The binder covered a largely helical surface of a TF-B3 domain-containing protein from Solanum, where a cluster of hydrophobic side chains was bordered by polar and charged ones. No experiments were involved: every structure and every effect on binding described here was a computational prediction.

The target sequence was: MNTTTHSAPVQGPQKIRKTITQFEQLKSLLVLPFAFAIAHVFLHWMEEMVQLVDKGNTHCFELLDVTEENNPVNNAGAYVVKMKPCKDYAIICANLFKNRGLSYGDKVELYWDTNSHNFKFKLIN

The starting design, an 84-residue minibinder, was: MNEEEIIELLSQLAAALENDDRESIRELARILRRGLYSQEEAEDPERKRRLKEKGRLLIYFTEDPPDDEVYRDLARNIRELISQ

The two are predicted to dock like this:
């Protein structure tokens, strides 16, 4: 039972940590699990935009690579698309994969930043 | 529909999702959709607005779900919403 009710009076964004799979490397995409997408990304977006993405349209955003916090790198042209036939979503950002040389087994961290209205990415190793 | 009624119905929807009770899911979603658009009375306007906006989105995903794991994910999100 976690009773630390005020250890973080301003709660930071919920982050997903994951290991890059062979599929993600092959397709140059980051899988965004359904539950995480709903709770920590889409609930911060306009309902109409979420419905468009769910129907198969894309939505573009900036993806800021903050691996080196003192030297963030903007990867413009990132977008989300619904994966079919599964329930999950994918973030497509070919420049990120190319620039970081992301490979199967790499550990990464990803979250939607409600203050700056973009995704944040961090290569953890 | 007031905040207490919204929370009670959302709790019932979460339970229906956990039990894969499609008839109850459909009926509760229909009632909530109507109620989330029509109420103006609020003791806590900010909380009620958040419940309405996020509730509408969660109910949208109850339509034509692909599998039972979606229902569990939605129920969890609903229970988190009403616990705030």
């Amino acid at each position: 039972m976690n009773t630390t009710t005020h250890s973080a009076p301003v709660q930071g964004p919920q982050k997903i940590r994951k290991t890059i799979t062979q599929f993600e490397q092959l397709k140059s995409l980051l899988v965004l699990p359904f539950a995480f997408a709903i709770a920590h990304v889409f609930l911060h977006w306009m309902e109409e935009m979420v419905q468009l993405v769910d129907k198969g349209n894309t939505h573009c955003f900036e993806l800021l690579d903050v691996t080196e916090e003192n030297n963030p790198v903007n990867n413009a042209g990132a977008y989300v698309v619904k994966m079919k036939p599964c329930k999950d979503y994918a973030i497509i950002c070919a420049n990120l994969f190319k620039n970081r040389g992301l490979s199967y087994g790499d550990k990464v961290e990803l979250y939607w930043d409600t203050n700056s209205h973009n995704f944040k990415f961090k290569l953890i190793n | 529909m007031n905040e207490e009624e919204i929370i009670e119905l959302l709790s019932q929807l979460a339970a229906a999702l956990e039990n894969d009770d499609r008839e109850s899911i459909r009926e509760l979603a229909r009632i909530l959709r109507r109620g989330l658009y029509s109420q103006e009375e609020a003791e806590d306007p900010e909380r009620k607005r958040r419940l309405k906006e996020k509730g509408r989105l969660l109910i949208y995903f109850t339509e034509d779900p692909p599998d039972d794991e979606v229902y569990r994910d939605l129920a969890r999100n609903i229970r988190e919403l009403i616990s705030q």

The binder's third helix lay against target Phe34, Ile38, Phe42, Leu43 and Val50, extending to Gln51 and Asp54. Its fourth helix met target Phe34, Ala35, Ala39 and Lys87. Each trial edited the working design, the best one so far, and was compared with it.

The first trial changed lysine 54 to arginine in the binder's third helix, where the lysine rested against target Leu43. Introducing arginine was predicted to leave binding about the same. It only grazed target Leu43 and His44, and one long, positive side chain apparently served as well as another. The lysine stayed.

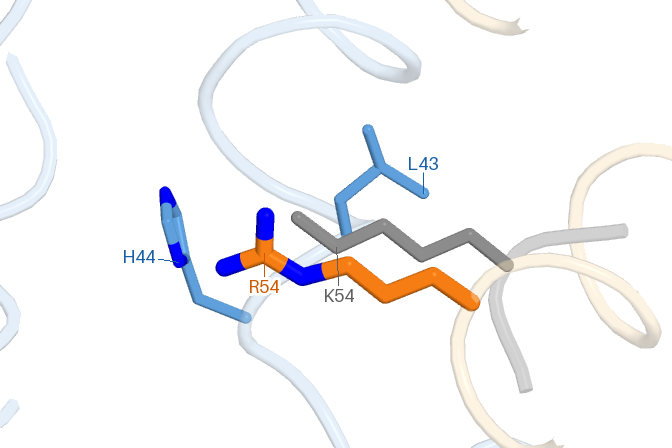
Lysine 54 to arginine beside target Leu43 and His44, with the old side chain gray, the new one orange and target residues blue. Throughout, dashed lines are the polar contacts of just the one model drawn; the text goes by what most predictions agree on, which may be fewer bonds.

The next trial changed tyrosine 60 to leucine and phenylalanine 61 to histidine. The tyrosine touched target Gln51 and Asp54, hydrogen bonding to the latter, while the phenylalanine met target Phe34, Ile38, Val50 and Asp54. The computed reading was a probable loss in affinity. The binder could not be placed reliably. Losing the hydroxyl or putting a polar ring among hydrophobic neighbors could each have hurt, and both edits were dropped.

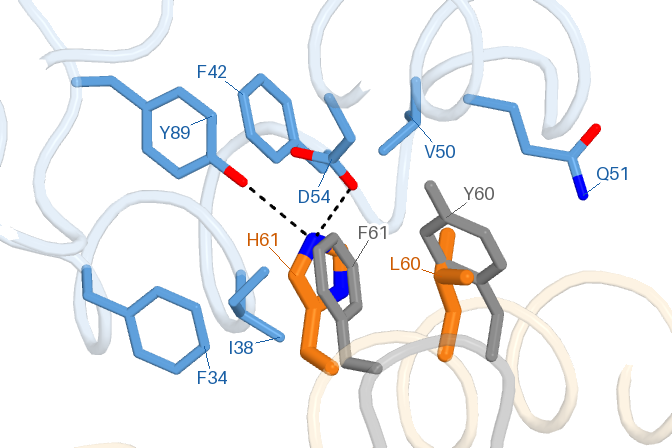
Tyrosine 60 to leucine and phenylalanine 61 to histidine, with target Phe34, Ile38, Val50, Gln51 and Asp54.

In the fourth helix, a trial changed valine 70 to glutamine and leucine 74 to phenylalanine. Both original residues leaned on target Phe34, and the valine also reached Lys87. The pair made predicted binding weaker and left the docking uncertain. Added polarity or added bulk may have disturbed the fit around target Phe34. Neither edit was kept.

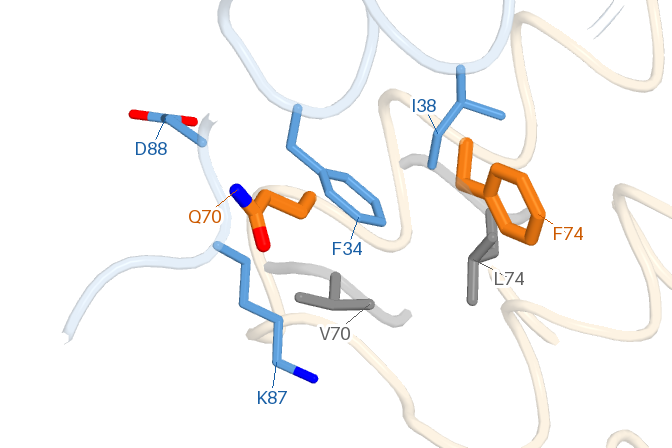
Valine 70 to glutamine and leucine 74 to phenylalanine, near target Phe34, Ile38 and Lys87.

Then came leucine 57 to methionine with aspartate 73 to glutamate. The leucine sat against target Phe42, Leu43 and Val50; the aspartate touched target Phe34 and Ala35 and formed a salt bridge with Lys87. Modelled with the target, this variant seemed a weaker binder and was set aside. No dependable arrangement emerged. Each edit preserved chemical character but added length and flexibility, which either site may have tolerated poorly.

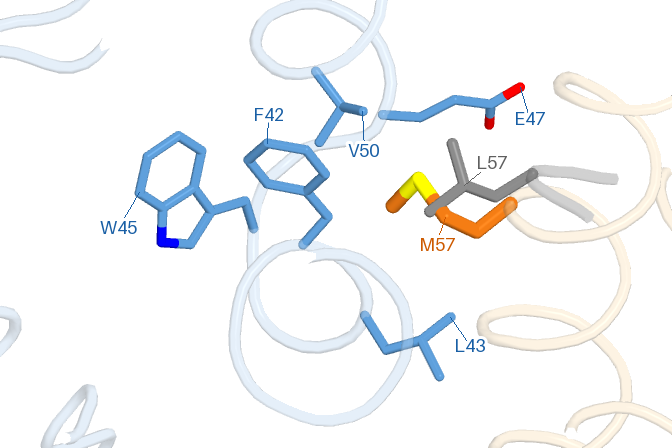
Leucine 57 to methionine among target Phe42, Leu43, Glu47 and Val50.

Another trial changed tyrosine 60 to serine and valine 70 to aspartate, replacing the residues that met target Gln51 and Asp54, and Phe34 and Lys87, respectively. Introducing these edits was predicted to lower binding, and they were discarded. The binder's position was again unclear. Serine was probably too short to stand in for tyrosine, and aspartate, though opposite in charge to target Lys87, was an unlikely partner for Phe34. Their effects could not be separated.

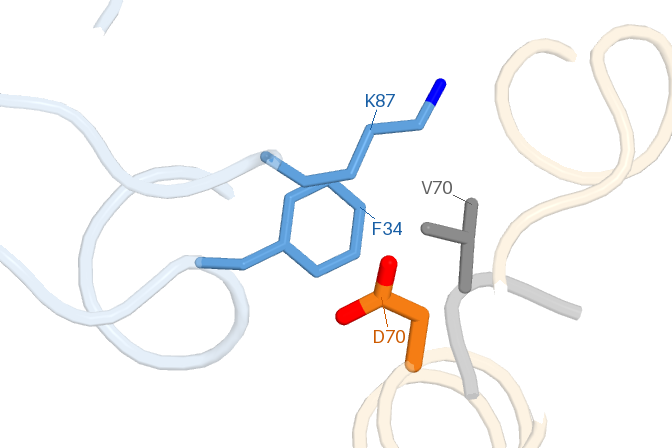
Valine 70 to aspartate beside target Phe34 and Lys87.

The following trial changed lysine 54 to methionine, at the contact with target Leu43. The prediction was a probable drop in affinity, so lysine remained. The model gave no trustworthy placement. Since arginine had been tolerated, positive charge or a polar tip may have mattered here, although the contact with a leucine did not explain why.

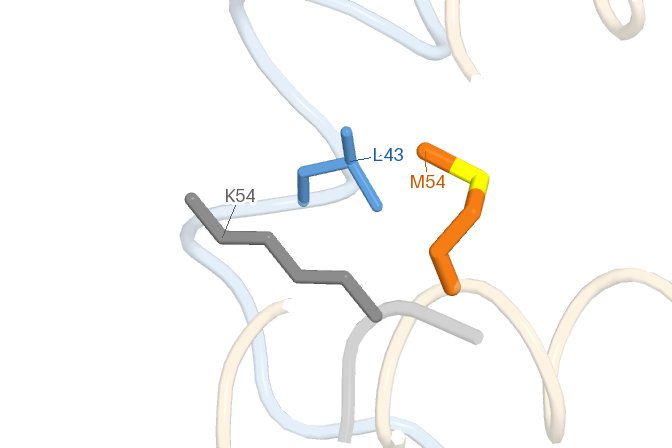
Lysine 54 to methionine near target Leu43, with the variant laid onto the earlier design's pose.

Back in the fourth helix, a trial changed asparagine 77 to isoleucine. The asparagine had touched target Ala39. This edit made predicted binding much stronger and entered the working design. Isoleucine reached target Ile38 as well as Ala39, and binder Leu57 picked up a contact with target Glu47. A branched hydrocarbon likely covered this nonpolar spot better than an amide, which is costly to bury without hydrogen-bonding partners.

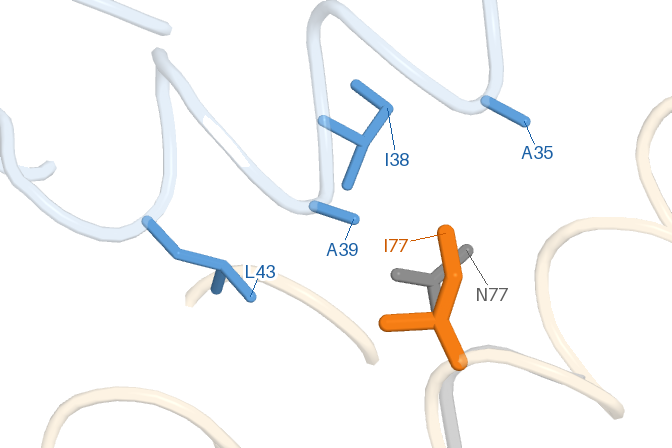
Asparagine 77 to isoleucine, with target Ala35, Ile38, Ala39 and Leu43.

The next edits were leucine 57 to isoleucine and glutamate 80 to aspartate. The leucine now met target Phe42, Leu43, Glu47 and Val50, while the glutamate, in the fourth helix, had no lasting target contact. In the modelled complex the variant seemed a stronger binder, and both edits were carried forward. Ile57 kept the leucine's partners except target Phe42, which binder Phe61 now reached, and binder Arg56 came against target Glu47. Asp80 found no steady partner. Repacking of the third helix was a plausible cause, but neither edit was tested alone.

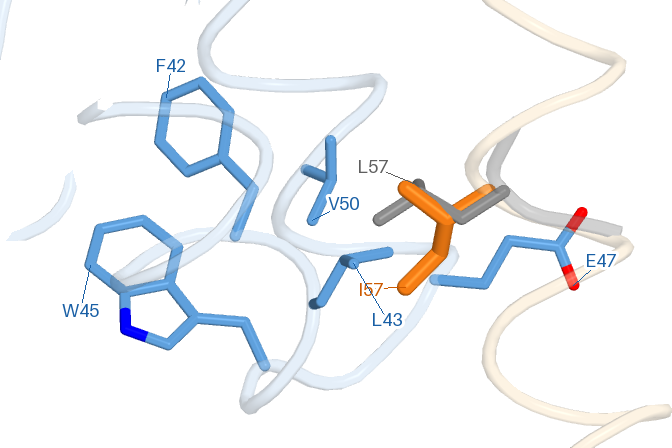
Leucine 57 to isoleucine among target Phe42, Leu43, Glu47 and Val50.

A trial in the binder's loops changed serine 38 to glutamate and aspartate 64 to glutamine. Neither original residue touched the target consistently. Introducing the pair was predicted to raise binding, and both joined the working design. Binder Glu38 still made no steady contact, and Gln64 just brushed target Asp54. Removing a negative charge near that aspartate might have eased repulsion, but such sparse contacts could not settle which edit helped.

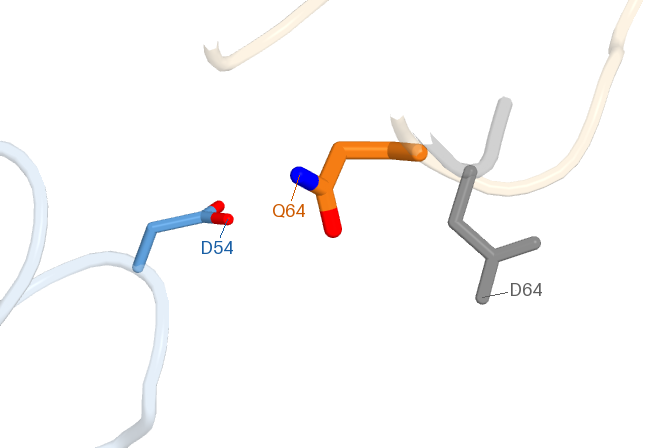
Aspartate 64 to glutamine near target Asp54.

At the binder's C-terminus, a trial changed glutamine 84 to glutamate. The glutamine had lightly touched Gln11 in a target loop. The computed reading was probably no real difference, and the edit was not adopted. Glutamate held no steady contact, suggesting that the original touch contributed little.

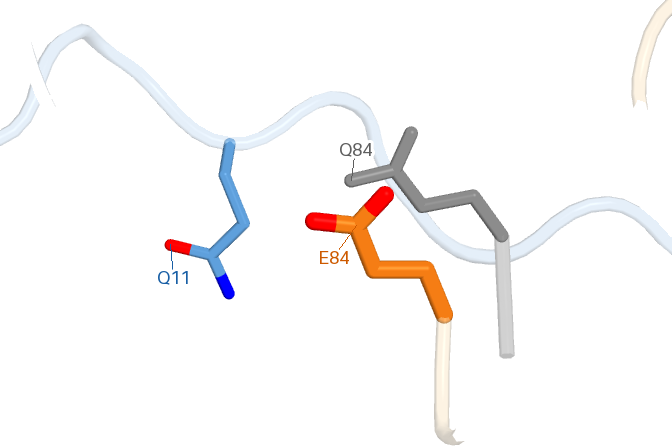
Glutamine 84 to glutamate near target Gln11.

The next trial changed isoleucine 77 to leucine, at the contact with target Ile38 and Ala39. This made predicted binding much weaker, so isoleucine stayed. Leucine touched the same residues, but elsewhere Tyr37, in the binder's second helix, lost its hydrogen bond and packing with target Glu47. The local contacts did not explain so large a change. Moving the branch point one carbon outward may have shifted how the whole binder sat.

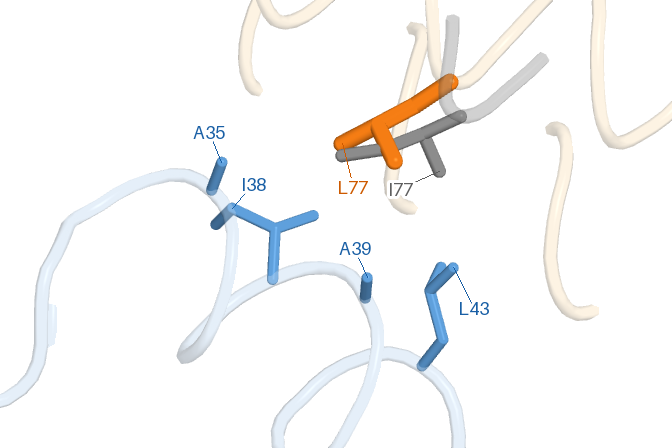
Isoleucine 77 to leucine, with target Ala35, Ile38, Ala39 and Leu43.

In the third helix, a trial changed leucine 58 to histidine. The leucine lay against target Leu43. The modelled variant seemed a far weaker binder and was not kept. It had no reliable docking, perhaps because a flat, polar ring was a poor replacement in a contact between two aliphatic side chains.

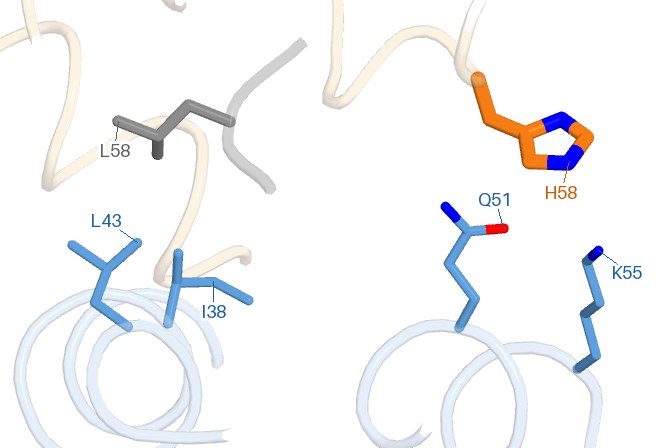
Leucine 58 to histidine near target Ile38 and Leu43, with the variant laid onto the earlier design's pose.

Another trial changed isoleucine 77 to arginine, again beside target Ile38 and Ala39. Introducing arginine was predicted to lower binding sharply, and it was dropped. Of those partners it retained only Ala39. Binder Glu69 gained a contact with target Lys87, but binder Asp73 and Leu74 both lost target Phe34. The long, charged side chain probably displaced the fourth helix from the hydrophobic surface.

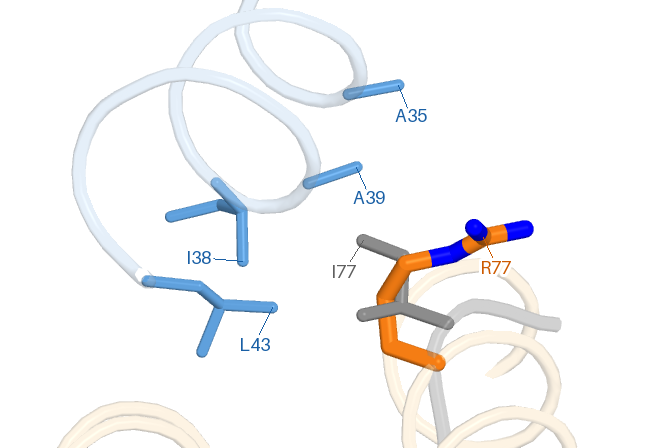
Isoleucine 77 to arginine, with target Ala35, Ile38, Ala39 and Leu43.

The following trial changed isoleucine 77 to tyrosine, opposite the same target residues, Ile38 and Ala39. The prediction was a probable large loss in affinity, and isoleucine was retained. The binder could not be positioned with confidence. The ring was likely too bulky, consistent with a site sensitive to shape as well as polarity.

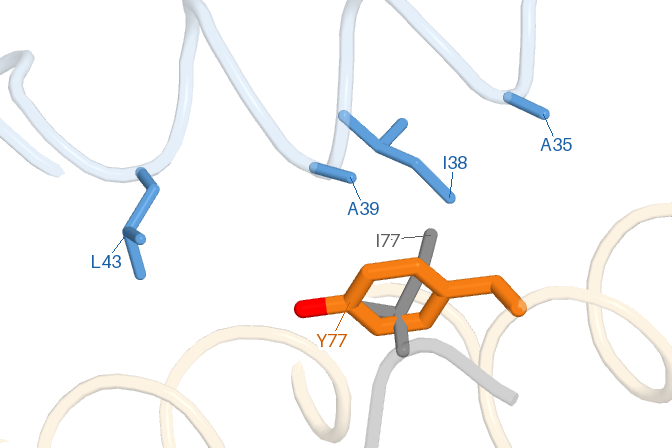
Isoleucine 77 to tyrosine, with target Ala35, Ile38, Ala39 and Leu43.

A trial then changed tyrosine 60 to arginine, replacing the ring that touched target Gln51 and hydrogen bonded to Asp54. This made predicted binding weaker, so tyrosine stayed. Arginine kept the Gln51 contact and formed salt bridges with target Glu47 and Asp54. Binder Lys54 hydrogen bonded to the backbone of target Leu43, and binder Ile57 and Glu69 reached target Phe42 and Lys87 respectively, while binder Phe61 lost target Asp54. Those gains did not account for the outcome. Salt bridges compete with water and may have been worth less than a rigid, well-seated ring.

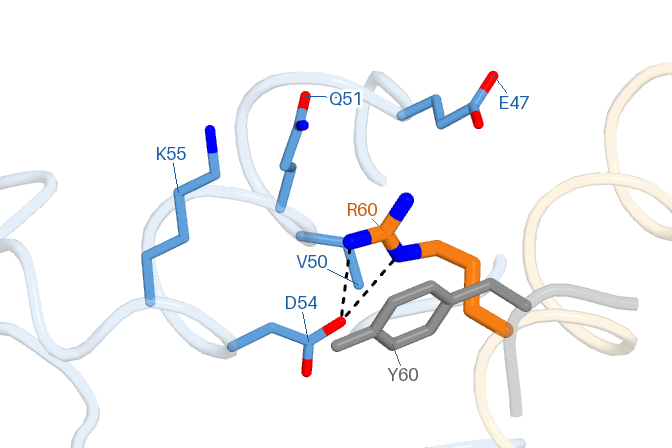
Tyrosine 60 to arginine, with target Glu47, Gln51 and Asp54.

The next trial changed glutamine 84 to methionine, at the glancing contact with target Gln11. Modelled in the complex, the variant seemed no different as a binder, and glutamine was left in place. Like glutamate, methionine made no steady contact, suggesting that this terminal position mattered little.

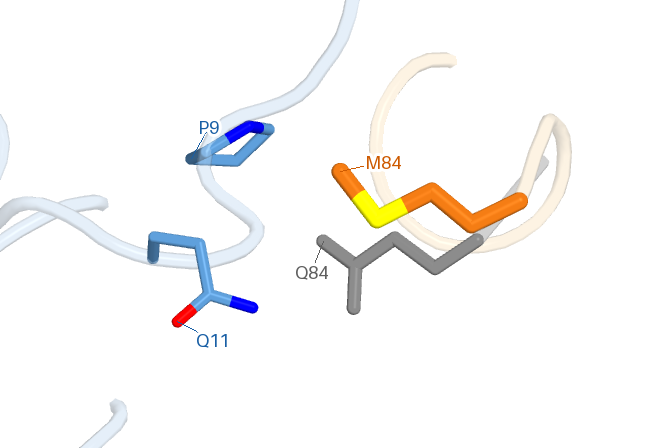
Glutamine 84 to methionine near target Pro9 and Gln11.

The best design overall carried serine 38 to glutamate, leucine 57 to isoleucine, aspartate 64 to glutamine, asparagine 77 to isoleucine and glutamate 80 to aspartate. It was predicted to bind far better than the starting design, with a confidently modelled interface.

Its sequence was: MNEEEIIELLSQLAAALENDDRESIRELARILRRGLYEQEEAEDPERKRRLKEKGRILIYFTEQPPDDEVYRDLARIIRDLISQ

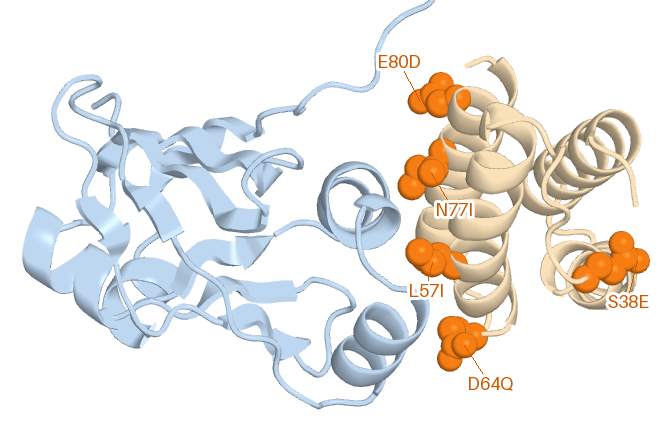
The whole final complex, with the target pale blue, the binder pale orange and side chains that differ from the start as orange spheres.

Taken together, the predictions favored closely fitted hydrophobic side chains over the target's nonpolar cluster. The clearest preference was for binder Ile77 against target Ile38 and Ala39, where asparagine, leucine, arginine and tyrosine all fared much worse. Binder Leu58 was favored against target Leu43. Binder Ile57, Phe61, Val70 and Leu74 covered the rest of the cluster, with Asp73 beside target Phe34 and Ala35, although these positions were only edited in pairs.

Around the rim, the predictions favored binder Tyr60 against target Gln51 and Asp54, and lysine or arginine at binder position 54. In the final model, target Glu47 received a hydrogen bond from binder Tyr37 and a salt bridge from binder Arg56, neither of which was edited. Binder Glu38, Gln64 and Asp80 came with predicted gains but had no proven individual role, and position 84 tolerated both substitutions tried. The predictions argued against polar or oversized side chains on the hydrophobic cluster, against methionine at binder position 54, and against trading the tyrosine at 60 for extra salt bridges.